Biochemist: The target is a TIGR02266 family protein from Cystobacterineae: MDGNRRHKRIPSRLRCWCEGDNVTFYARVGDLSEGGLFLRTSTPLARGSRTLVRLHGEDRHELRAEATVIWARSEESSAAQGGEQAGPPGMGLQFAELAPPALEHLRRILAQEQRGTGALD

The starting antibody Fv is: VH: EVQLVQSGAEVKKPGASVKVSCKASGYTFTDYYIHWVRQAPGQGLEWIGYINPYKGTTTYRRKFQGRVTMTADTSTSTVYMELSSLRSEDTAVYYCARPIDDYPYLPYFEYWGQGTLVTVSS VL: DVQVTQSPSSLSASVGDRVTITCRSSQSLQDGDGDNFLSWYLHKPGKAPQLLIYEASTRASGVPDRFSGSGSGTDFTLTISSLQPEDFATYYCQQVMYMPFTFGQGTKVEIK

Backbone model:
């Protein structure tokens, strides 16, 4: 039952802080949806790890969202599969159920990413 | 020109508290985090934490959790750091610092206050 | 905590010398895009630290081109190609990928 893919994934160049098992680190967002995100990192957390993701869109208000690591791809595993087909190292995160204000905030961030950076206005 | 101007030196006894101010000018105060870093005599630099002055949210290094409080006053463009239950090992120069323009959320500190010496003596 | 360790702890050099300082991190500071989250500072007694290099290799505004940074992952180097009188100071690396943000112990560059 992989019903978590009912939300469109949007490519992203955002960066965020990820708080996990006694570690908090900075990572680039590869893609983002209402249900989760992919974080590009050479040091992914273990599958099943609980995290807090701290994101900024174009506004300065930080979105804080709980998430669980549902898959991880190590740098070694990515290299062993021959590059492009393997995908980059990182981890997939599934958001916990977000309260309505946080979900609305996430939707604003997604809309901003879909439009591209603010230079177009 | 970006400036961070800190309050003057303090002498305190163990168990007291100290509150150091950092007045910012030359930029939009709420656009950048303000971090605090200290250096004890003969020691290296130690990061304490930061405040986001936009909403007053903070993040503290674990060893200071429970003893440090950072606040921001947007009307005066001033950040405060209060450290309580002082010990002799808290003797240090305390700096406020702001990130470079392009990375408001990473601590590449281009701008620093002049430093505030806090001396804790028995 | 992620530790960064500098080498050497101190050195003596003359004006005009090439100086190399290394910084080793206990964890990789490279993200999935290949960006490296390390900075270098110059610090003189009685003054605030001065940012020299960020993102491992990018010079901060106003920093002379005799300062250069290199390296990736866990191993980084600051090079001063021709030491000037104003360069006698203590140098610190800092990792900014992991909280808490940690500094190296410092490298004191003294006049010979």
């Amino acid at each position: 039952m992989d019903g978590n893919r009912r939300h469109k994934r949007i490519p992203s160049r955002l960066r965020c802080w990820c708080e996990g098992d006694n570690v908090t680190f900075y990572a680039r967002v590869g893609d983002l949806s209402e249900g989760g995100l992919f974080l590009r990192t050479s040091t992914p957390l273990a599958r099943g790890s609980r995290t807090l993701v701290r994101l900024h869109g174009e506004d300065r208000h930080e979105l804080r969202a709980e998430a669980t690591v549902i898959w991880a791809r190590s740098e070694e595993s990515s290299a062993a599969q021959g590059g492009e087909q393997a995908g980059p190292p990182g981890m997939g995160l599934q958001f916990a159920e977000l309260a309505p204000p946080a979900l609305e905030h996430l939707r604003r961030i997604l809309a901003q990413e879909q439009r591209g950076t603010g230079a177009l206005d | 020109e970006v400036q961070l101007v800190q309050s003057g030196a303090e002498v305190k006894k163990p168990g007291a508290s100290v509150k150091v101010s950092c007045k910012a000018s030359g930029y939009t105060f709420t656009d950048y985090y303000i971090h605090w870093v200290r250096q004890a005599p003969g020691q290296g630099l130690e990061w304490i934490g930061y405040i986001n002055p936009y909403k007053g949210t903070t993040t503290y290094r674990r060893k200071f959790q429970g003893r440090v409080t950072m606040t921001a006053d947007t009307s005066t463009s001033t950040v405060y750091m209060e450290l309580s239950s002082l010990r002799s090992e808290d003797t240090a120069v305390y700096y406020c610092a702001r990130p470079i323009d392009d990375y408001p959320y990473l601590p590449y500190f281009e701008y620093w206050g002049q430093g505030t010496l806090v001396t804790v003596s028995s | 905590d992620v530790q960064v360790t500098q080498s050497p702890s101190s050195l003596s050099a003359s004006v005009g010398d090439r100086v190399t300082i290394t910084c080793r991190s206990s964890q990789s500071l490279q993200d999935g895009d290949g960006d490296n989250f390390l900075s270098w500072y110059l610090h003189k007694p009685g003054k605030a630290p001065q940012l020299l290099i960020y993102e491992a290799s990018t010079r901060a505004s106003g920093v002379p081109d005799r300062f250069s940074g290199s390296g990736s992952g866990t191993d980084f180097t600051l090079t001063i190609s021709s030491l000037q009188p104003e360069d006698f100071a203590t140098y610190y690396c800092q990792q900014v990928m992991y909280m808490p943000f940690t500094f190296g112990q410092g490298t004191k560059v003294e006049i010979k």

Structural biologist: All the structures and binding outcomes here are predicted rather than measured.

Biochemist: Numbering each chain sequentially, with H: for heavy, L: for light and no prefix for the target, what does L:M97→F do?

Structural biologist: This CDR-L3 methionine makes a backbone-to-backbone hydrogen bond with Y26. With phenylalanine, predicted binding is reduced. The bond survives and the ring meets Y26, but L:Y98 loses its hydrogen bond to T43. The bulkier side chain may unsettle the loop. The starting design remains our template.

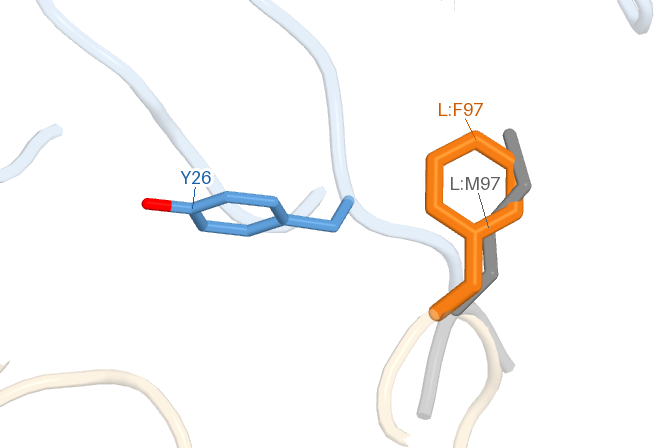
L:M97→F beside Y26, with the old side chain gray, the new one orange and target residues blue. Only one of the repeated predictions is pictured each time, with dashes for its possible hydrogen bonds; the text goes by what most predictions agree on, which may be fewer bonds.

Biochemist: And next door, L:Y98→H?

Structural biologist: The tyrosine lies against F25 and hydrogen-bonds to T43. This variant is predicted to bind far more weakly. It has no reliable pose, so I can only suggest that the smaller, more polar histidine covers F25 poorly.

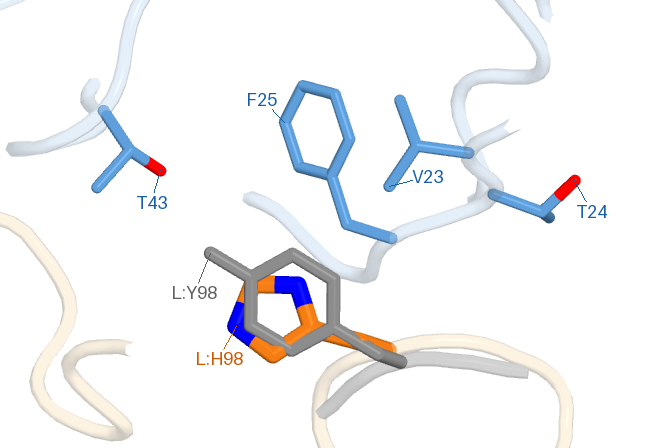
L:Y98→H laid onto the template's pose, near V23, T24, F25 and T43.

Biochemist: What about L:G32→V in CDR-L1?

Structural biologist: Glycine only grazes R40, T41 and S42. Predicted binding is improved, and this variant becomes the template. Valine rests against R40 and T41, while H:P104 gains contact with R60. The added packing probably outweighs the loss of the bond between L:Y98 and T43.

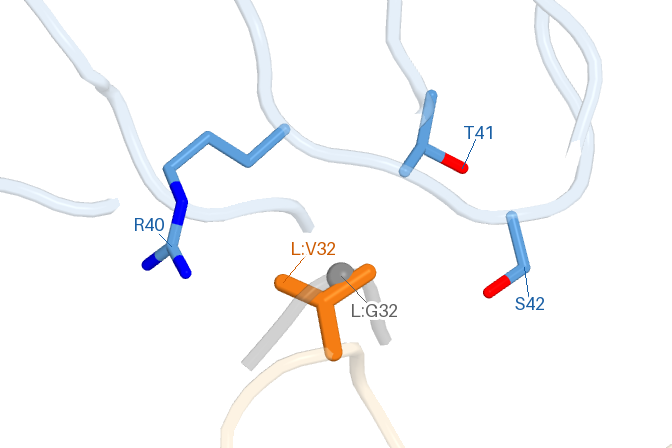
L:G32→V with R40, T41 and S42.

Biochemist: How does H:P99→I fare?

Structural biologist: This CDR-H3 proline has no consistent contact with the target. The modelled interface deteriorates, so proline stays. Isoleucine makes no lasting contact either, suggesting an indirect effect through loop shape. H:Y33 trades its hydrogen bonds to H56 and E62 for packing against E62 and a bond to its backbone. H:T30 gains a backbone bond to H61, and H:P104 leaves R60.

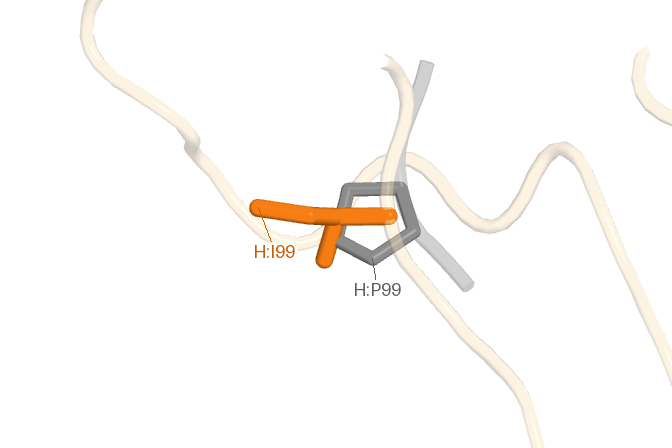
H:P99→I, with no target residue near enough to draw.

Biochemist: What happens with L:F37→M?

Structural biologist: This CDR-L1 ring sits against R15 and Y26. Predicted binding is greatly reduced. Methionine keeps only the Y26 contact, and although H:Y103 now reaches R15, both L:D31 and L:D35 lose their salt bridges to it. The flat ring likely holds the arginine where those aspartates can meet it.

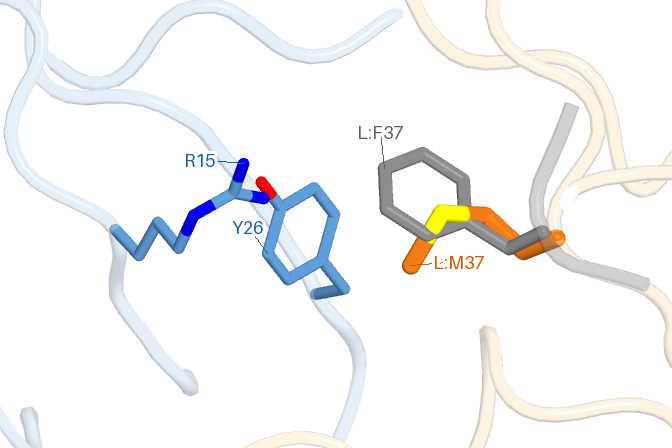
L:F37→M with R15 and Y26.

Biochemist: And L:D31→Y, in the same loop?

Structural biologist: The aspartate pairs with the positive charge of R15. With tyrosine, the modelled interface deteriorates sharply. The antibody cannot be placed with confidence, but lost charge or added bulk could be responsible.

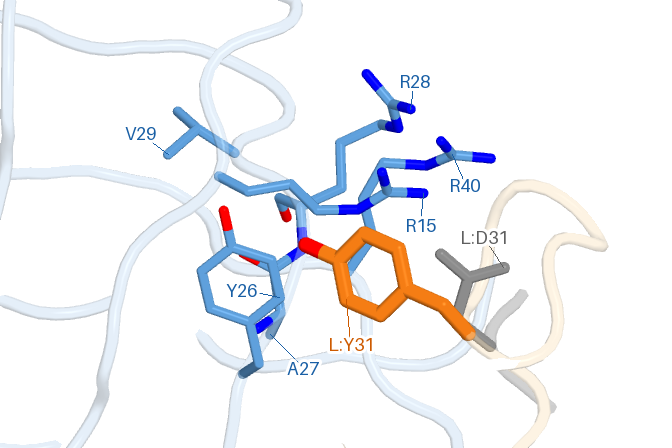
L:D31→Y laid onto the template's pose, near R15, Y26, R28 and R40.

Biochemist: What about L:D31→T?

Structural biologist: That replaces the same partner of R15, and the variant is also predicted to bind far more weakly. Again the pose is uncertain. Since threonine is small, the missing negative charge is the likelier common cause. The template keeps its aspartate.

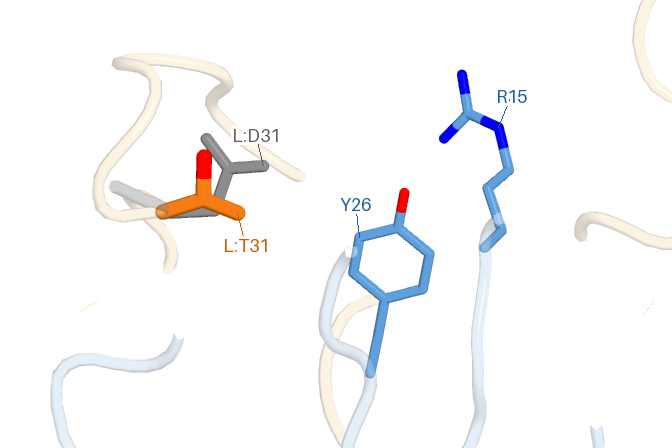
L:D31→T with R15 and Y26.

Biochemist: On the heavy chain, what does H:D31→G do?

Structural biologist: In the template, this CDR-H1 aspartate leans on R60. Predicted binding is essentially unchanged, and the mutation is not kept. Glycine hardly reaches R60, so that side-chain contact seems to contribute little.

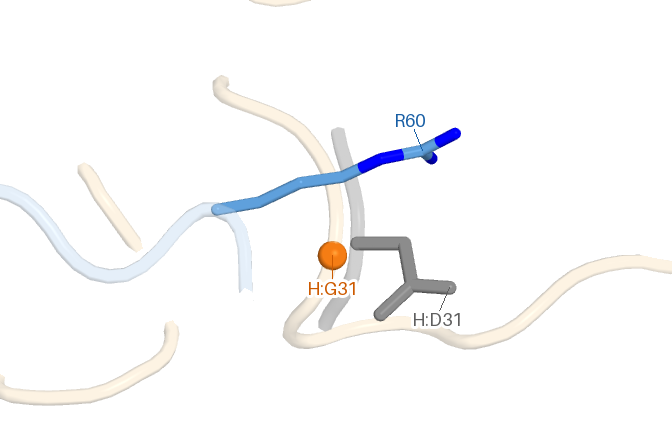
H:D31→G beside R60.

Biochemist: How about L:M97→L?

Structural biologist: The methionine's backbone bonds to that of Y26. Leucine leaves predicted binding about level, so methionine stays. Like phenylalanine, leucine preserves the bond and adds contact with Y26 without benefit. The backbone probably matters most here, with aliphatic side chains more easily accommodated than a ring.

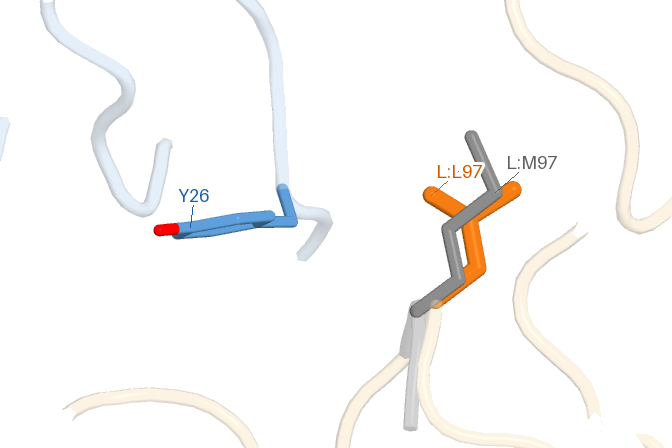
L:M97→L beside Y26.

Biochemist: And H:Y54→N in CDR-H2?

Structural biologist: The tyrosine rests against the target histidine H61. There is no appreciable change in predicted binding. Asparagine still touches H61 and adds a hydrogen bond, which may merely replace bonds to water.

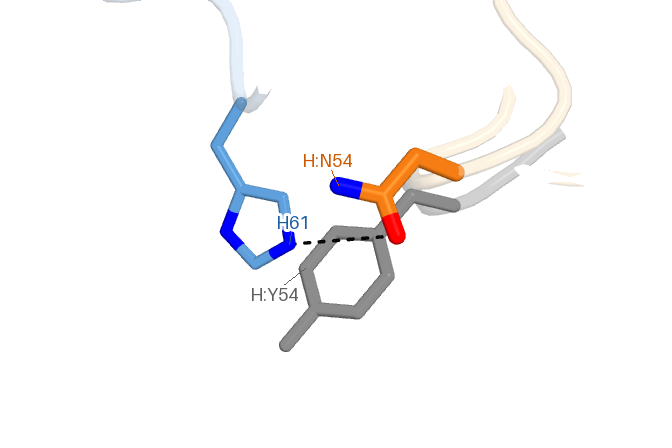
H:Y54→N beside H61.

Biochemist: What does H:Y54→H give?

Structural biologist: Starting from that same tyrosine contact with H61, the variant is predicted to bind about equally well. Histidine touches and hydrogen-bonds to H61, while H:Y105 gains a bond to the R60 backbone and H:P104 loses contact with R60. The position appears tolerant, and the template retains tyrosine.

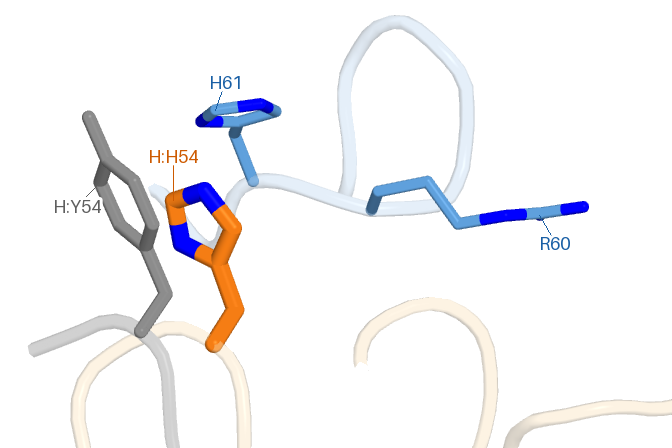
H:Y54→H with R60 and H61.

Biochemist: What about H:Y105→D in CDR-H3?

Structural biologist: This tyrosine lies against H56 and R60, with its backbone hydrogen-bonded to W17. The variant is predicted to bind more tightly and becomes the template. Aspartate keeps the W17 bond and H56 contact, gives up R60, and both touches and hydrogen-bonds to Y26. A short carboxylate plausibly suits the Y26 hydroxyl.

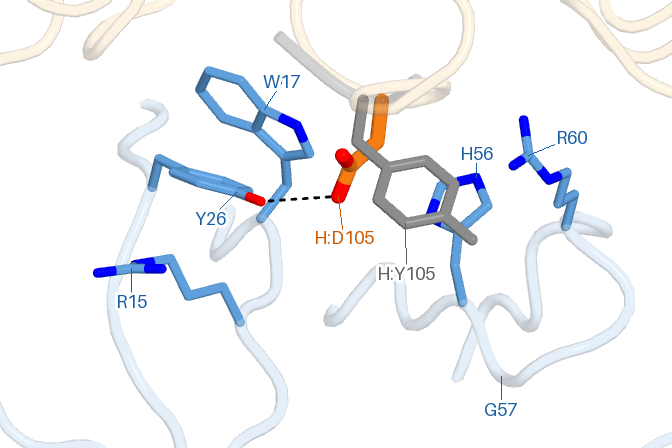
H:Y105→D with nearby W17, Y26, H56 and R60.

Biochemist: And H:P99→I on this template?

Structural biologist: The proline still makes no sustained target contact. This time the modelled interface improves, and the mutation is carried forward. Isoleucine only brushes R60, but the backbones of H:D31 and H:Y103 now hydrogen-bond to that arginine. H:P104 meets H56, though H:L106 leaves W17. The two templates differ only by H:Y105→D, so perhaps removing that tyrosine lets the altered loop settle around R60.

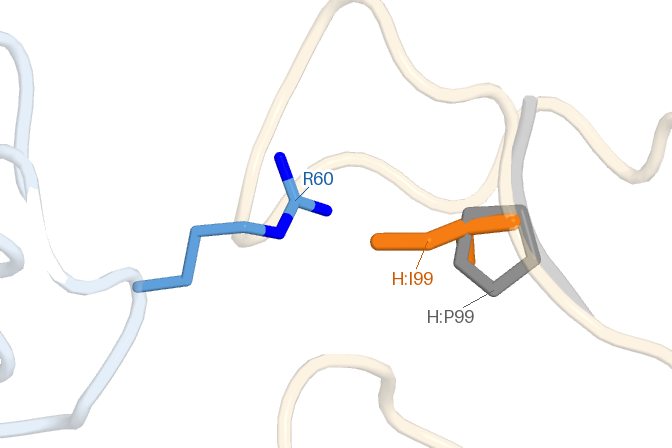
H:P99→I beside R60.

Biochemist: How does L:V32→A fare?

Structural biologist: Valine contacts R40 and T41. Predicted binding is roughly unchanged, so valine stays. Alanine keeps only R40, and L:D35 loses its salt bridge to R28. A methyl group may supply most of the advantage over glycine, through packing or a less flexible backbone.

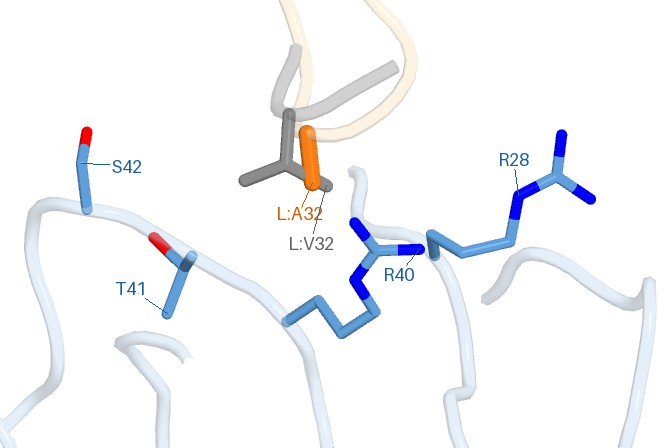
L:V32→A with R28, R40, T41 and S42.

Biochemist: Which design comes out best overall?

Structural biologist: The one carrying L:G32→V/H:P99→I/H:Y105→D, which is predicted to bind far more tightly than the start: VH: EVQLVQSGAEVKKPGASVKVSCKASGYTFTDYYIHWVRQAPGQGLEWIGYINPYKGTTTYRRKFQGRVTMTADTSTSTVYMELSSLRSEDTAVYYCARIIDDYPDLPYFEYWGQGTLVTVSS VL: DVQVTQSPSSLSASVGDRVTITCRSSQSLQDVDGDNFLSWYLHKPGKAPQLLIYEASTRASGVPDRFSGSGSGTDFTLTISSLQPEDFATYYCQQVMYMPFTFGQGTKVEIK

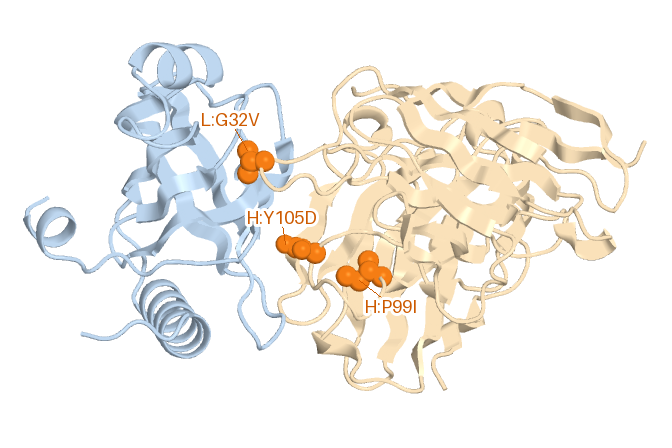
The final complex, with the target pale blue, the antibody pale orange and side chains that differ from the start as orange spheres.

Biochemist: So what does this target want from a binder?

Structural biologist: The predictions favor an acidic CDR-L1 facing the target's arginines. In the confidently modelled final complex, L:D31 pairs with R15, L:D35 with R15 and R28, and L:D33 with R28 and R40. They also favor a small hydrophobic residue at L:32, an aromatic ring at L:37 against R15 and Y26, and tyrosine at L:98 against V23 and F25. L:M97 and L:M99 bond backbone to backbone with Y26 and T24, while L:M99 and L:F101 cover W17.

On the heavy chain, they favor aspartate at H:105 toward Y26, isoleucine at H:99 alongside it, and backbone hydrogen bonds around R60. H:Y33, H:Y50 and H:T59 supply further hydrogen bonds, though no variant tests them, whereas H:31 and H:54 tolerate the substitutions tried.

The predictions argue against removing the charge at L:31, losing the ring at L:37, or placing histidine at L:98 or phenylalanine at L:97. They also disfavor isoleucine at H:99 while H:105 is still tyrosine.